The starting design is a nanobody that sits against a helical face of an archaeal prefoldin subunit beta, touching it with all three CDR loops.

The target sequence is MATMDKRQQFSGMVQEHQAITQQIAALQGQLSELEATVDYVKSQPEDRAIYRNAGAVLVEVDDRASLQNDLKSTIERVSLALERYVTRENEIKSAYETLAKELEGSK

The starting nanobody is QVQLVESGGGLVQPGGRLRLSCAASGFTTDIQRMQWYRQSPGTERELVAAINVIIDVTDYGDSVKGRFTISRDNAKTTVYLEMNSLKPEDTATYYCSAFDLKKKYWGRGTQVTVSS

Co-folded model of the target and the binder:
């Protein structure tokens, strides 16, 4: 009974860890693209037209400062989310390592 | 070997000022965020201030807004906390943390005591 309950708990932690790892990878990719985008916009001559995707069309950006602020706001939100997922991943890893030791001791 | 080393803590009277520093070393990837947390015995750690060192966006806990300022050096490896108008409620161990997109690291802490 107690060993079975701990094995179910362990399996749930492994599943949660796998889901979190996938989210971390996705957010890391998104953040990399956003940071690259900020750099590309910075590197453009001030008089160069810049366009953004709006569904099936491109729309000219008429205010680079507003675009940069929007990108930075998104970077901040994504980086905060990423930090939370990484923190949770570390917590889960520590918890299931402890539980794995308990299960080995019960063999 | 990643290290975060806090300094600048001490004993100060109410209304006083302190400047904390946190030096980061041993990172192989760029640091994205650095933070200051604090903790009094018997309480949970609370966020005091944070900075995203890539985009220079800052945030503060409600109890320190307007009194504390977080900043960083040009190399983005040292973060500072300017603490003004200190109150006895600010007494705590102050911890630095850093996030490099893979791990969150913690320093050992520096003690700040605000007392008459």
């Amino acid at each position: 009974m107690a060993t079975m309950d701990k094995r179910q708990q362990f399996s749930g932690m492994v599943q949660e860890h796998q889901a979190i790892t996938q989210q971390i990878a996705a957010l890391q990719g998104q953040l990399s693209e956003l940071e690259a985008t900020v750099d590309y916009v910075k590197s453009q001559p001030e008089d160069r037209a810049i366009y953004r995707n709006a569904g099936a069309v491109l729309v000219e950006v008429d205010d680079r400062a507003s675009l940069q602020n929007d990108l930075k706001s998104t970077i901040e939100r994504v980086s905060l989310a990423l930090e939370r997922y990484v923190t949770r991943e570390n917590e889960i890893k520590s918890a299931y390592e402890t539980l794995a030791k308990e299960l080995e001791g019960s063999k | 070997q990643v290290q975060l080393v806090e300094s600048g803590g001490g004993l100060v009277q109410p209304g006083g000022r302190l400047r904390l520093s946190c030096a980061a070393s041993g990172f192989t990837t760029d640091i994205q965020r650095m933070q200051w947390y604090r903790q009094s015995p018997g309480t949970e750690r609370e966020l005091v201030a944070a900075i995203n060192v890539i985009i220079d966006v800052t945030d503060y806990g409600d109890s320190v807004k307007g009194r504390f300022t977080i900043s960083r050096d040009n190399a983005k490896t040292t973060v500072y906390l300017e603490m003004n108008s200190l109150k006895p409620e600010d007494t705590a161990t102050y911890y630095c943390s850093a996030f490099d997109l893979k791990k969150k690291y913690w320093g050992r802490g520096t003690q700040v005591t605000v007392s008459s």

Residues are numbered sequentially along each chain, not by an antibody scheme. All structures here are models, and every effect on binding is a prediction from evaluating them, not a measurement.

In CDR1, R33 forms salt bridges with the target's E76 and E83, while Q32 and Q35 hydrogen-bond to its E35 and E83, respectively. In CDR2, N52 hydrogen-bonds to target E76 and S79, with I55 and V57 packing nearby. CDR3 lays F99 and L101 against a largely nonpolar patch formed by target L31, L82 and V86, and K104 pairs with target E83. Replacements always refer to the nanobody, and each variant is built from, and compared with, the best design so far.

The first variant combines R33E in CDR1 with L101M in CDR3, and it is strongly disfavored by the calculation. No reliable pose emerges. Glutamate would put a negative charge where arginine paired with target E76 and E83, so repulsion is a plausible cause, although a contribution from L101M cannot be excluded.

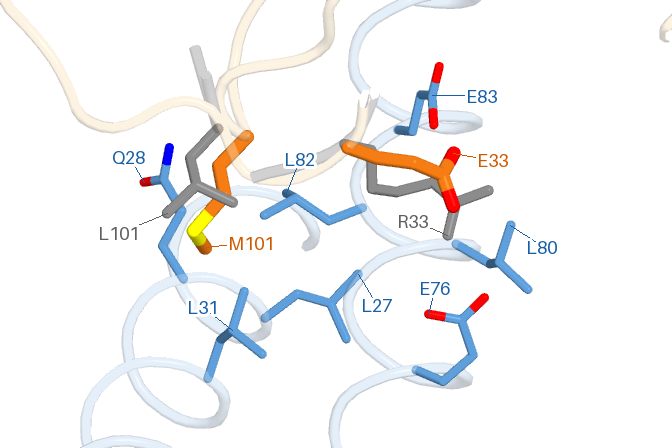
R33E and L101M are laid onto the earlier pose near target Q28, L31, E76 and E83, with old side chains gray, new ones orange and target residues blue. Only one of the repeated predictions is pictured each time, with dashes for its possible hydrogen bonds; the text follows the consensus of the predictions, so the two can differ.

With I55V in CDR2, the modelled interface improves. Valine is a methylene group smaller than isoleucine, yet it packs against the same target residues, K72 and I75. It may fit more comfortably, but the contacts do not show why. This variant becomes the best design so far.

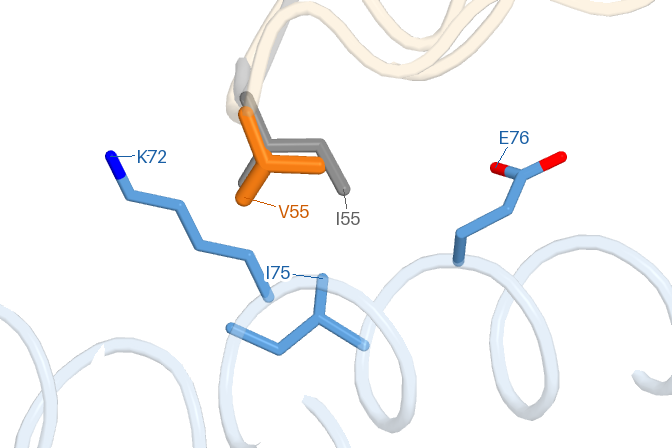
I55V is shown beside target K72, I75 and E76.

The pair I54L and K104L ranks lower. In CDR2, L54 rests against target E35, which isoleucine only grazed. In CDR3, L104 still lies against target E83 but cannot form lysine's salt bridge. Losing a charge pair without gaining new neighbors may be the cost, though neither replacement is tested alone.

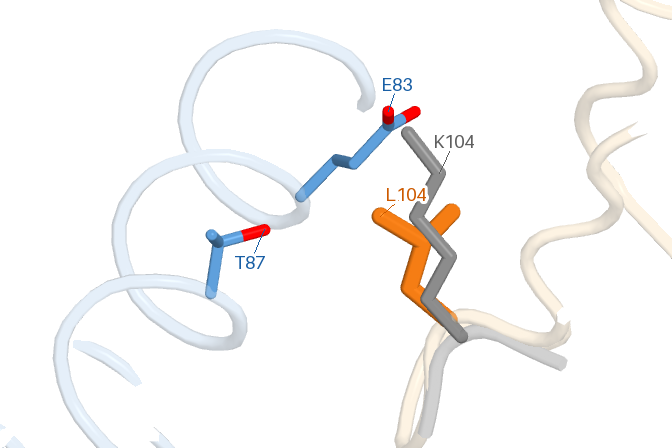
K104L is shown with target E83 and T87.

Combining V55I with F99T makes predicted binding much weaker, and the model cannot place the nanobody with confidence. V55I restores a residue that allowed a defined pose in the starting design, so suspicion falls mainly on F99T. A small, polar threonine is unlikely to cover target L82, E83 and V86 as the phenyl ring does.

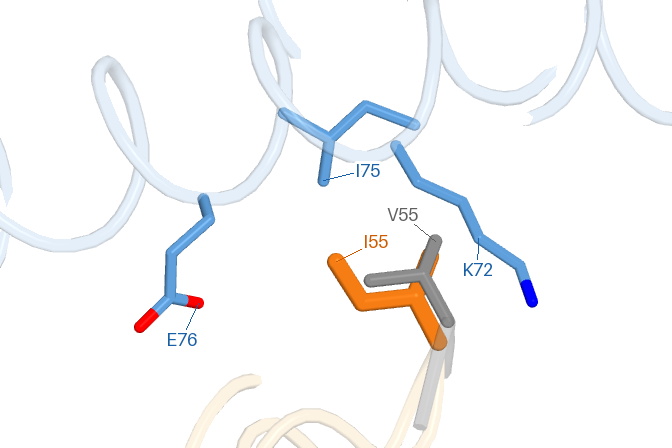
V55I is shown near target K72, I75 and E76.

When V55I is paired with L101F, the modelled interface deteriorates sharply. I55 adds target E76 to its neighbors. F101 keeps the backbone hydrogen bond to target Q28 and the contact with L31, but trades the target's nonpolar L82 for its charged E35. Nanobody R33 also loses its packing against target S79. The ring may be too bulky for this site, adding to the cost of undoing I55V.

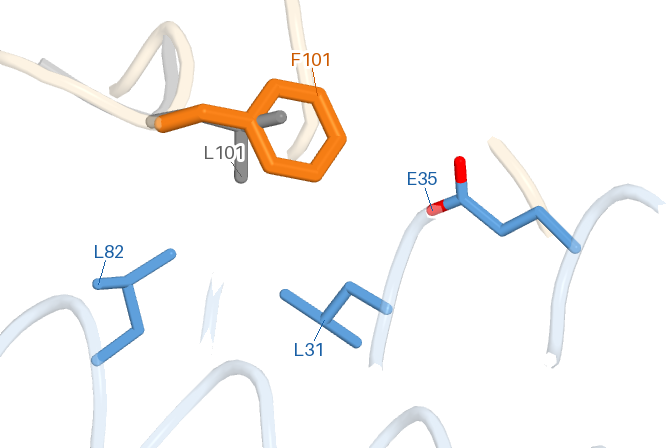
L101F is shown among target L31, E35 and L82.

A variant carrying F99I and L101V ranks far lower. It has no dependable pose from which to read new contacts. Both replacements shrink CDR3 side chains that meet at target L82, so together they may leave the nonpolar patch poorly covered.

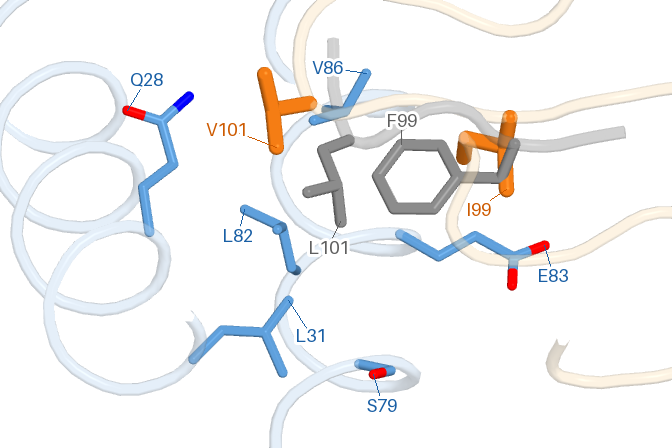
F99I and L101V are shown near target Q28, L31, L82, E83 and V86.

K102S, alone in CDR3, is disfavored by the calculation. Lysine only brushes target Q28 and V86, and serine makes just a glancing contact with target R7. Such marginal contacts do not explain the result, though removing a positive charge near an acidic surface might matter.

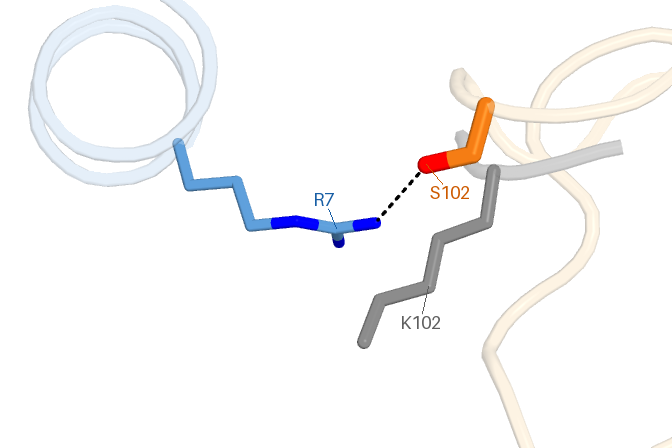
K102S is shown near target R7, with the earlier nanobody laid onto the new pose.

For N52Y together with L101V, predicted binding is far weaker, and no convincing complex forms in the model. The compact amide of N52 hydrogen-bonds to target E76 and S79. Tyrosine carries its polar group much farther from the backbone and would probably crowd that site, but the effect of L101V is not separated here.

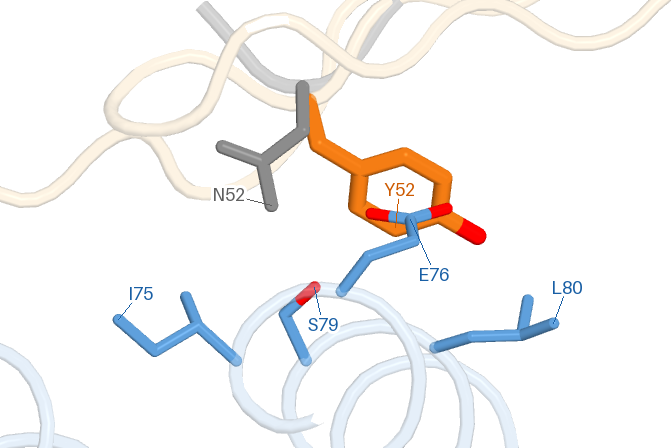
N52Y is laid onto the earlier pose beside target I75, E76, S79 and L80.

R33M with V57D also ranks far lower, leaving the pose unresolved. Methionine is long and flexible like arginine, but has no charge to offer target E76 and E83. Aspartate, meanwhile, puts a negative charge where V57 packed against E76. Either change could spoil the match to this acidic stretch of helix.

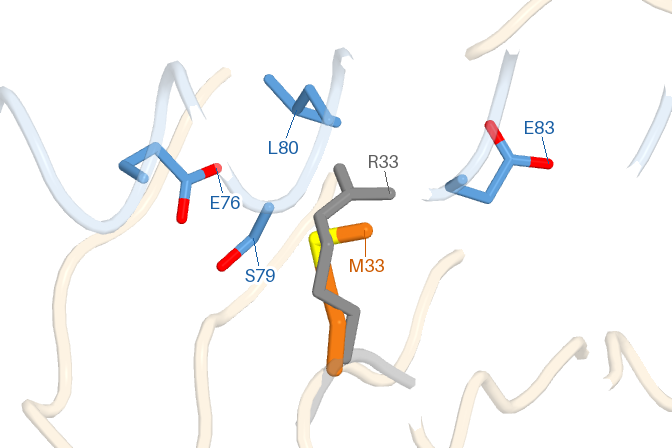
R33M is shown facing target E76, S79, L80 and E83.

The CDR3 replacements L101V and K104I are together favored by the calculation. V101 keeps the backbone hydrogen bond to target Q28 and packs against Q28 and L31, though no longer L82. I104 gives up the salt bridge to target E83 but now lies across E83, V86 and T87. This broader packing may repay the lost charge pair, which the leucine tried earlier did not achieve. The credit belongs to the combination, and both replacements enter the best design so far.

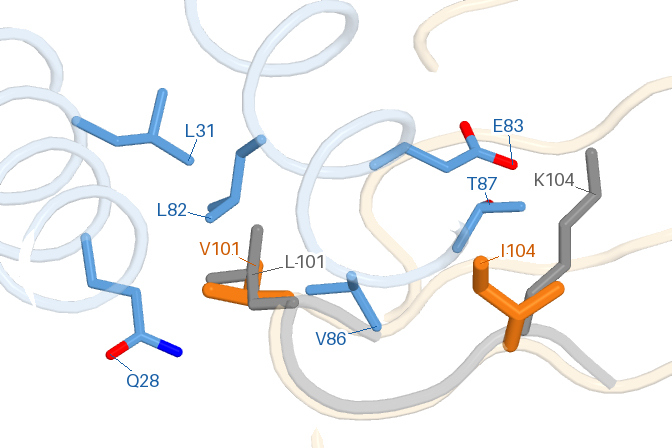
L101V and K104I are shown with target Q28, L31, L82, E83, V86 and T87.

With N52S and I104L, the modelled interface deteriorates greatly, to the point that the pose is uncertain. Serine is polar but may be too short to reproduce asparagine's bonds to target E76 and S79. Leucine branches farther from the backbone than isoleucine and may not fit the same surface. Either or both could be responsible.

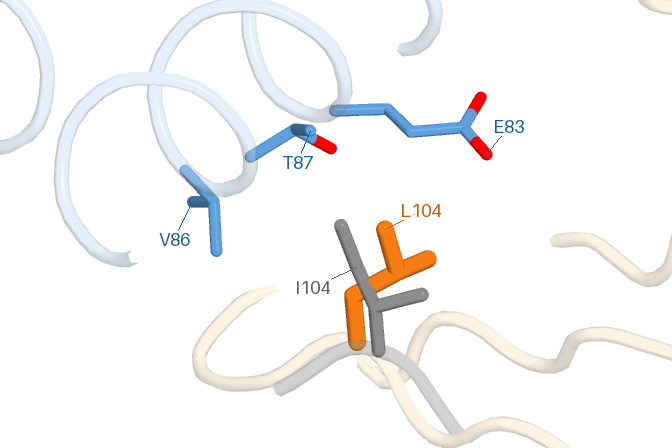
I104L is shown beside target E83, V86 and T87.

F99P combined with I104V is heavily disfavored, and the model settles on no clear arrangement. Proline removes the aromatic ring and constrains the CDR3 backbone, while valine shortens the neighboring side chain. Both original residues lay against target E83 and V86, so coverage there probably suffers.

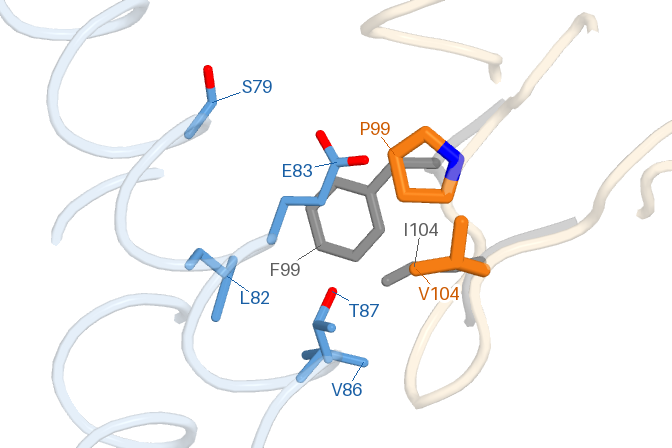
F99P and I104V are laid onto the earlier pose near target L82, E83, V86 and T87.

The variant with R33H and V55Y ranks lower. H33 packs against and hydrogen-bonds to target S79, but the salt bridges to E76 and E83 are gone. Y55 keeps target K72 and I75 and extends to V38. Elsewhere the contacts reorganize: nanobody Y37 bonds to target E83 in place of Q35, V57 reaches target K72, and D59 reaches target L80, while Q32 and N52 lose their interactions with S79. The new contacts apparently do not make up for the disrupted polar network.

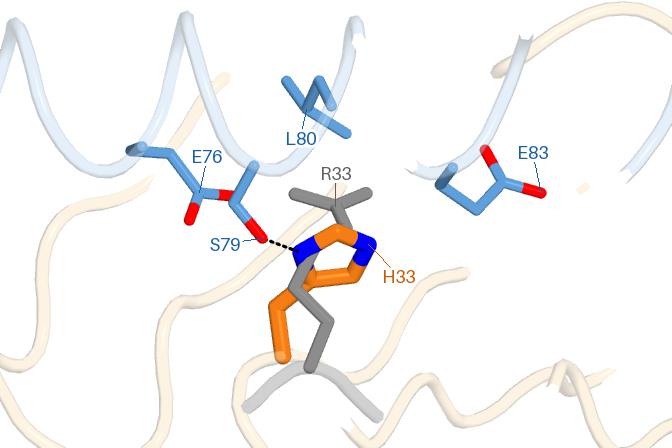
R33H is shown with target E76, S79, L80 and E83.

K103R in CDR3 leaves predicted binding essentially unchanged. Neither side chain makes a lasting contact with the target, and both are positively charged, so little difference is expected. Lysine is retained.

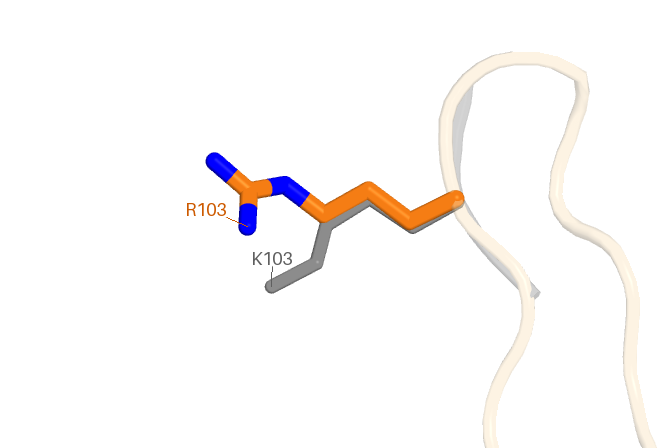
K103R is shown with no target residue close enough to draw.

Introducing N52V and K102W gives much weaker predicted binding, without a trustworthy pose. The valine side chain cannot hydrogen-bond to target E76 or S79, and tryptophan replaces a peripheral charge with a bulky ring. Both positions have fared poorly in earlier variants, and their effects cannot be separated here.

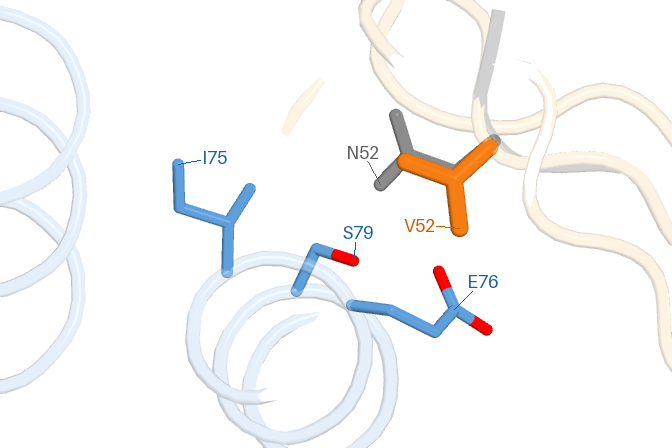
N52V is laid onto the earlier pose near target I75, E76 and S79.

With D30P in CDR1 and V57I in CDR2, the modelled interface improves. The longer I57 keeps the contact with target E76 and adds one with K72, whose side chain has a nonpolar stem suited to packing. Position 30 makes no persistent contact before or after, although proline might stiffen the loop or help by removing a negative charge. Both replacements are carried into the best design so far, their separate shares unknown.

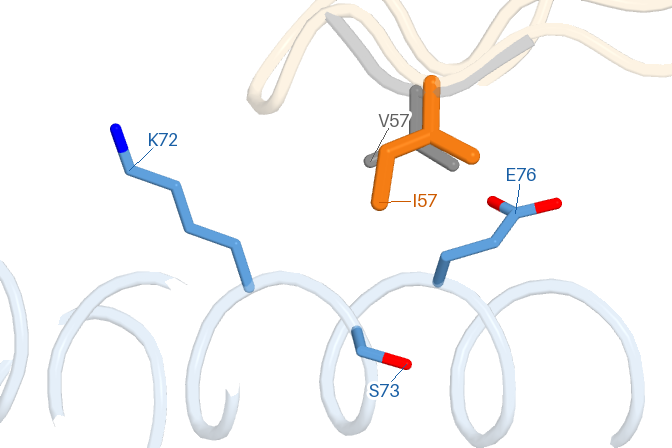
V57I is shown beside target K72, S73 and E76.

The CDR1 pair Q32H and R33K ranks far lower. H32 preserves the hydrogen bond to target E35 but packs against L31 instead of S79, and nanobody I54 comes to rest on E35. K33 retains the salt bridge to target E83 but loses the one to E76, along with the packing on S79 and L80. Positive charge alone seems insufficient: arginine's broad guanidinium group can span glutamates that lysine here does not.

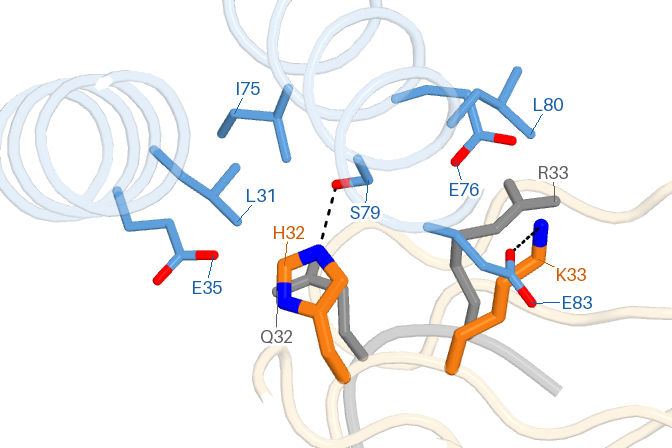
Q32H and R33K are shown with target L31, E35, E76, S79 and E83.

F99M on its own is strongly disfavored by the calculation. Methionine still packs against target L82 and E83 but no longer reaches V86. The pose shifts, and nanobody Q35 loses its hydrogen bond to E83. Because this replacement is isolated, it suggests that the flat, rigid ring helps seat the nanobody, consistent with every other variant at position 99.

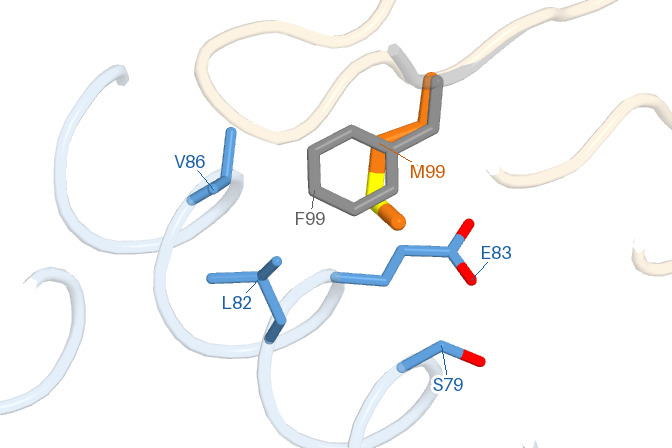
F99M is shown near target S79, L82, E83 and V86.

The best design overall carries D30P, I55V, V57I, L101V and K104I. It ranks far above the starting design, and its interface is modelled with confidence.

Its sequence is QVQLVESGGGLVQPGGRLRLSCAASGFTTPIQRMQWYRQSPGTERELVAAINVIVDITDYGDSVKGRFTISRDNAKTTVYLEMNSLKPEDTATYYCSAFDVKKIYWGRGTQVTVSS

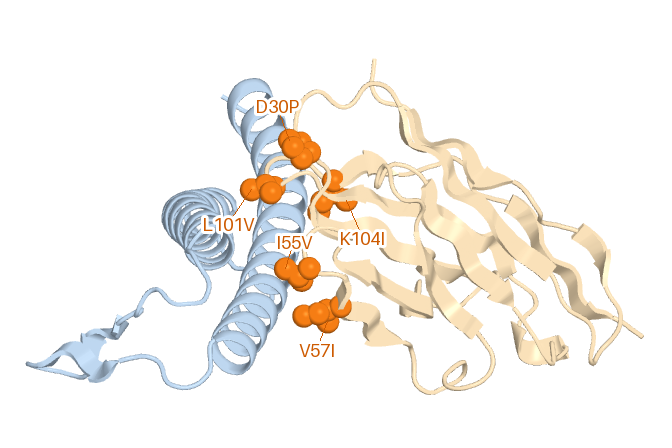
The final complex is shown with the target pale blue, the nanobody pale orange and the side chains that differ from the start as orange spheres.

Against this target, the predictions favor a polar center flanked by close packing. At the center, nanobody R33 spans target E76 and E83, N52 bonds to E76 and S79, and Q32 and Q35 bond to E35 and E83. On one side, F99 supplies an aromatic ring over target L82 and V86. Every variant altering R33, N52 or F99 ranks lower, although only position 99 is tested alone.

The gains come at the edges, mostly with beta-branched aliphatic residues. V55 and I57 cover the target's K72, I75 and E76, and I104 covers its E83, V86 and T87. V101 keeps its backbone bond to target Q28 and, in the final model, packs against L82. P30 accompanies these residues without contacting the target, and lysine is preferred to serine at 102. The calculations argue against acidic residues facing the target's glutamates, smaller or more flexible substitutes for F99, and, less certainly, bulky rings at 52, 55 and 101 or leucine at 104.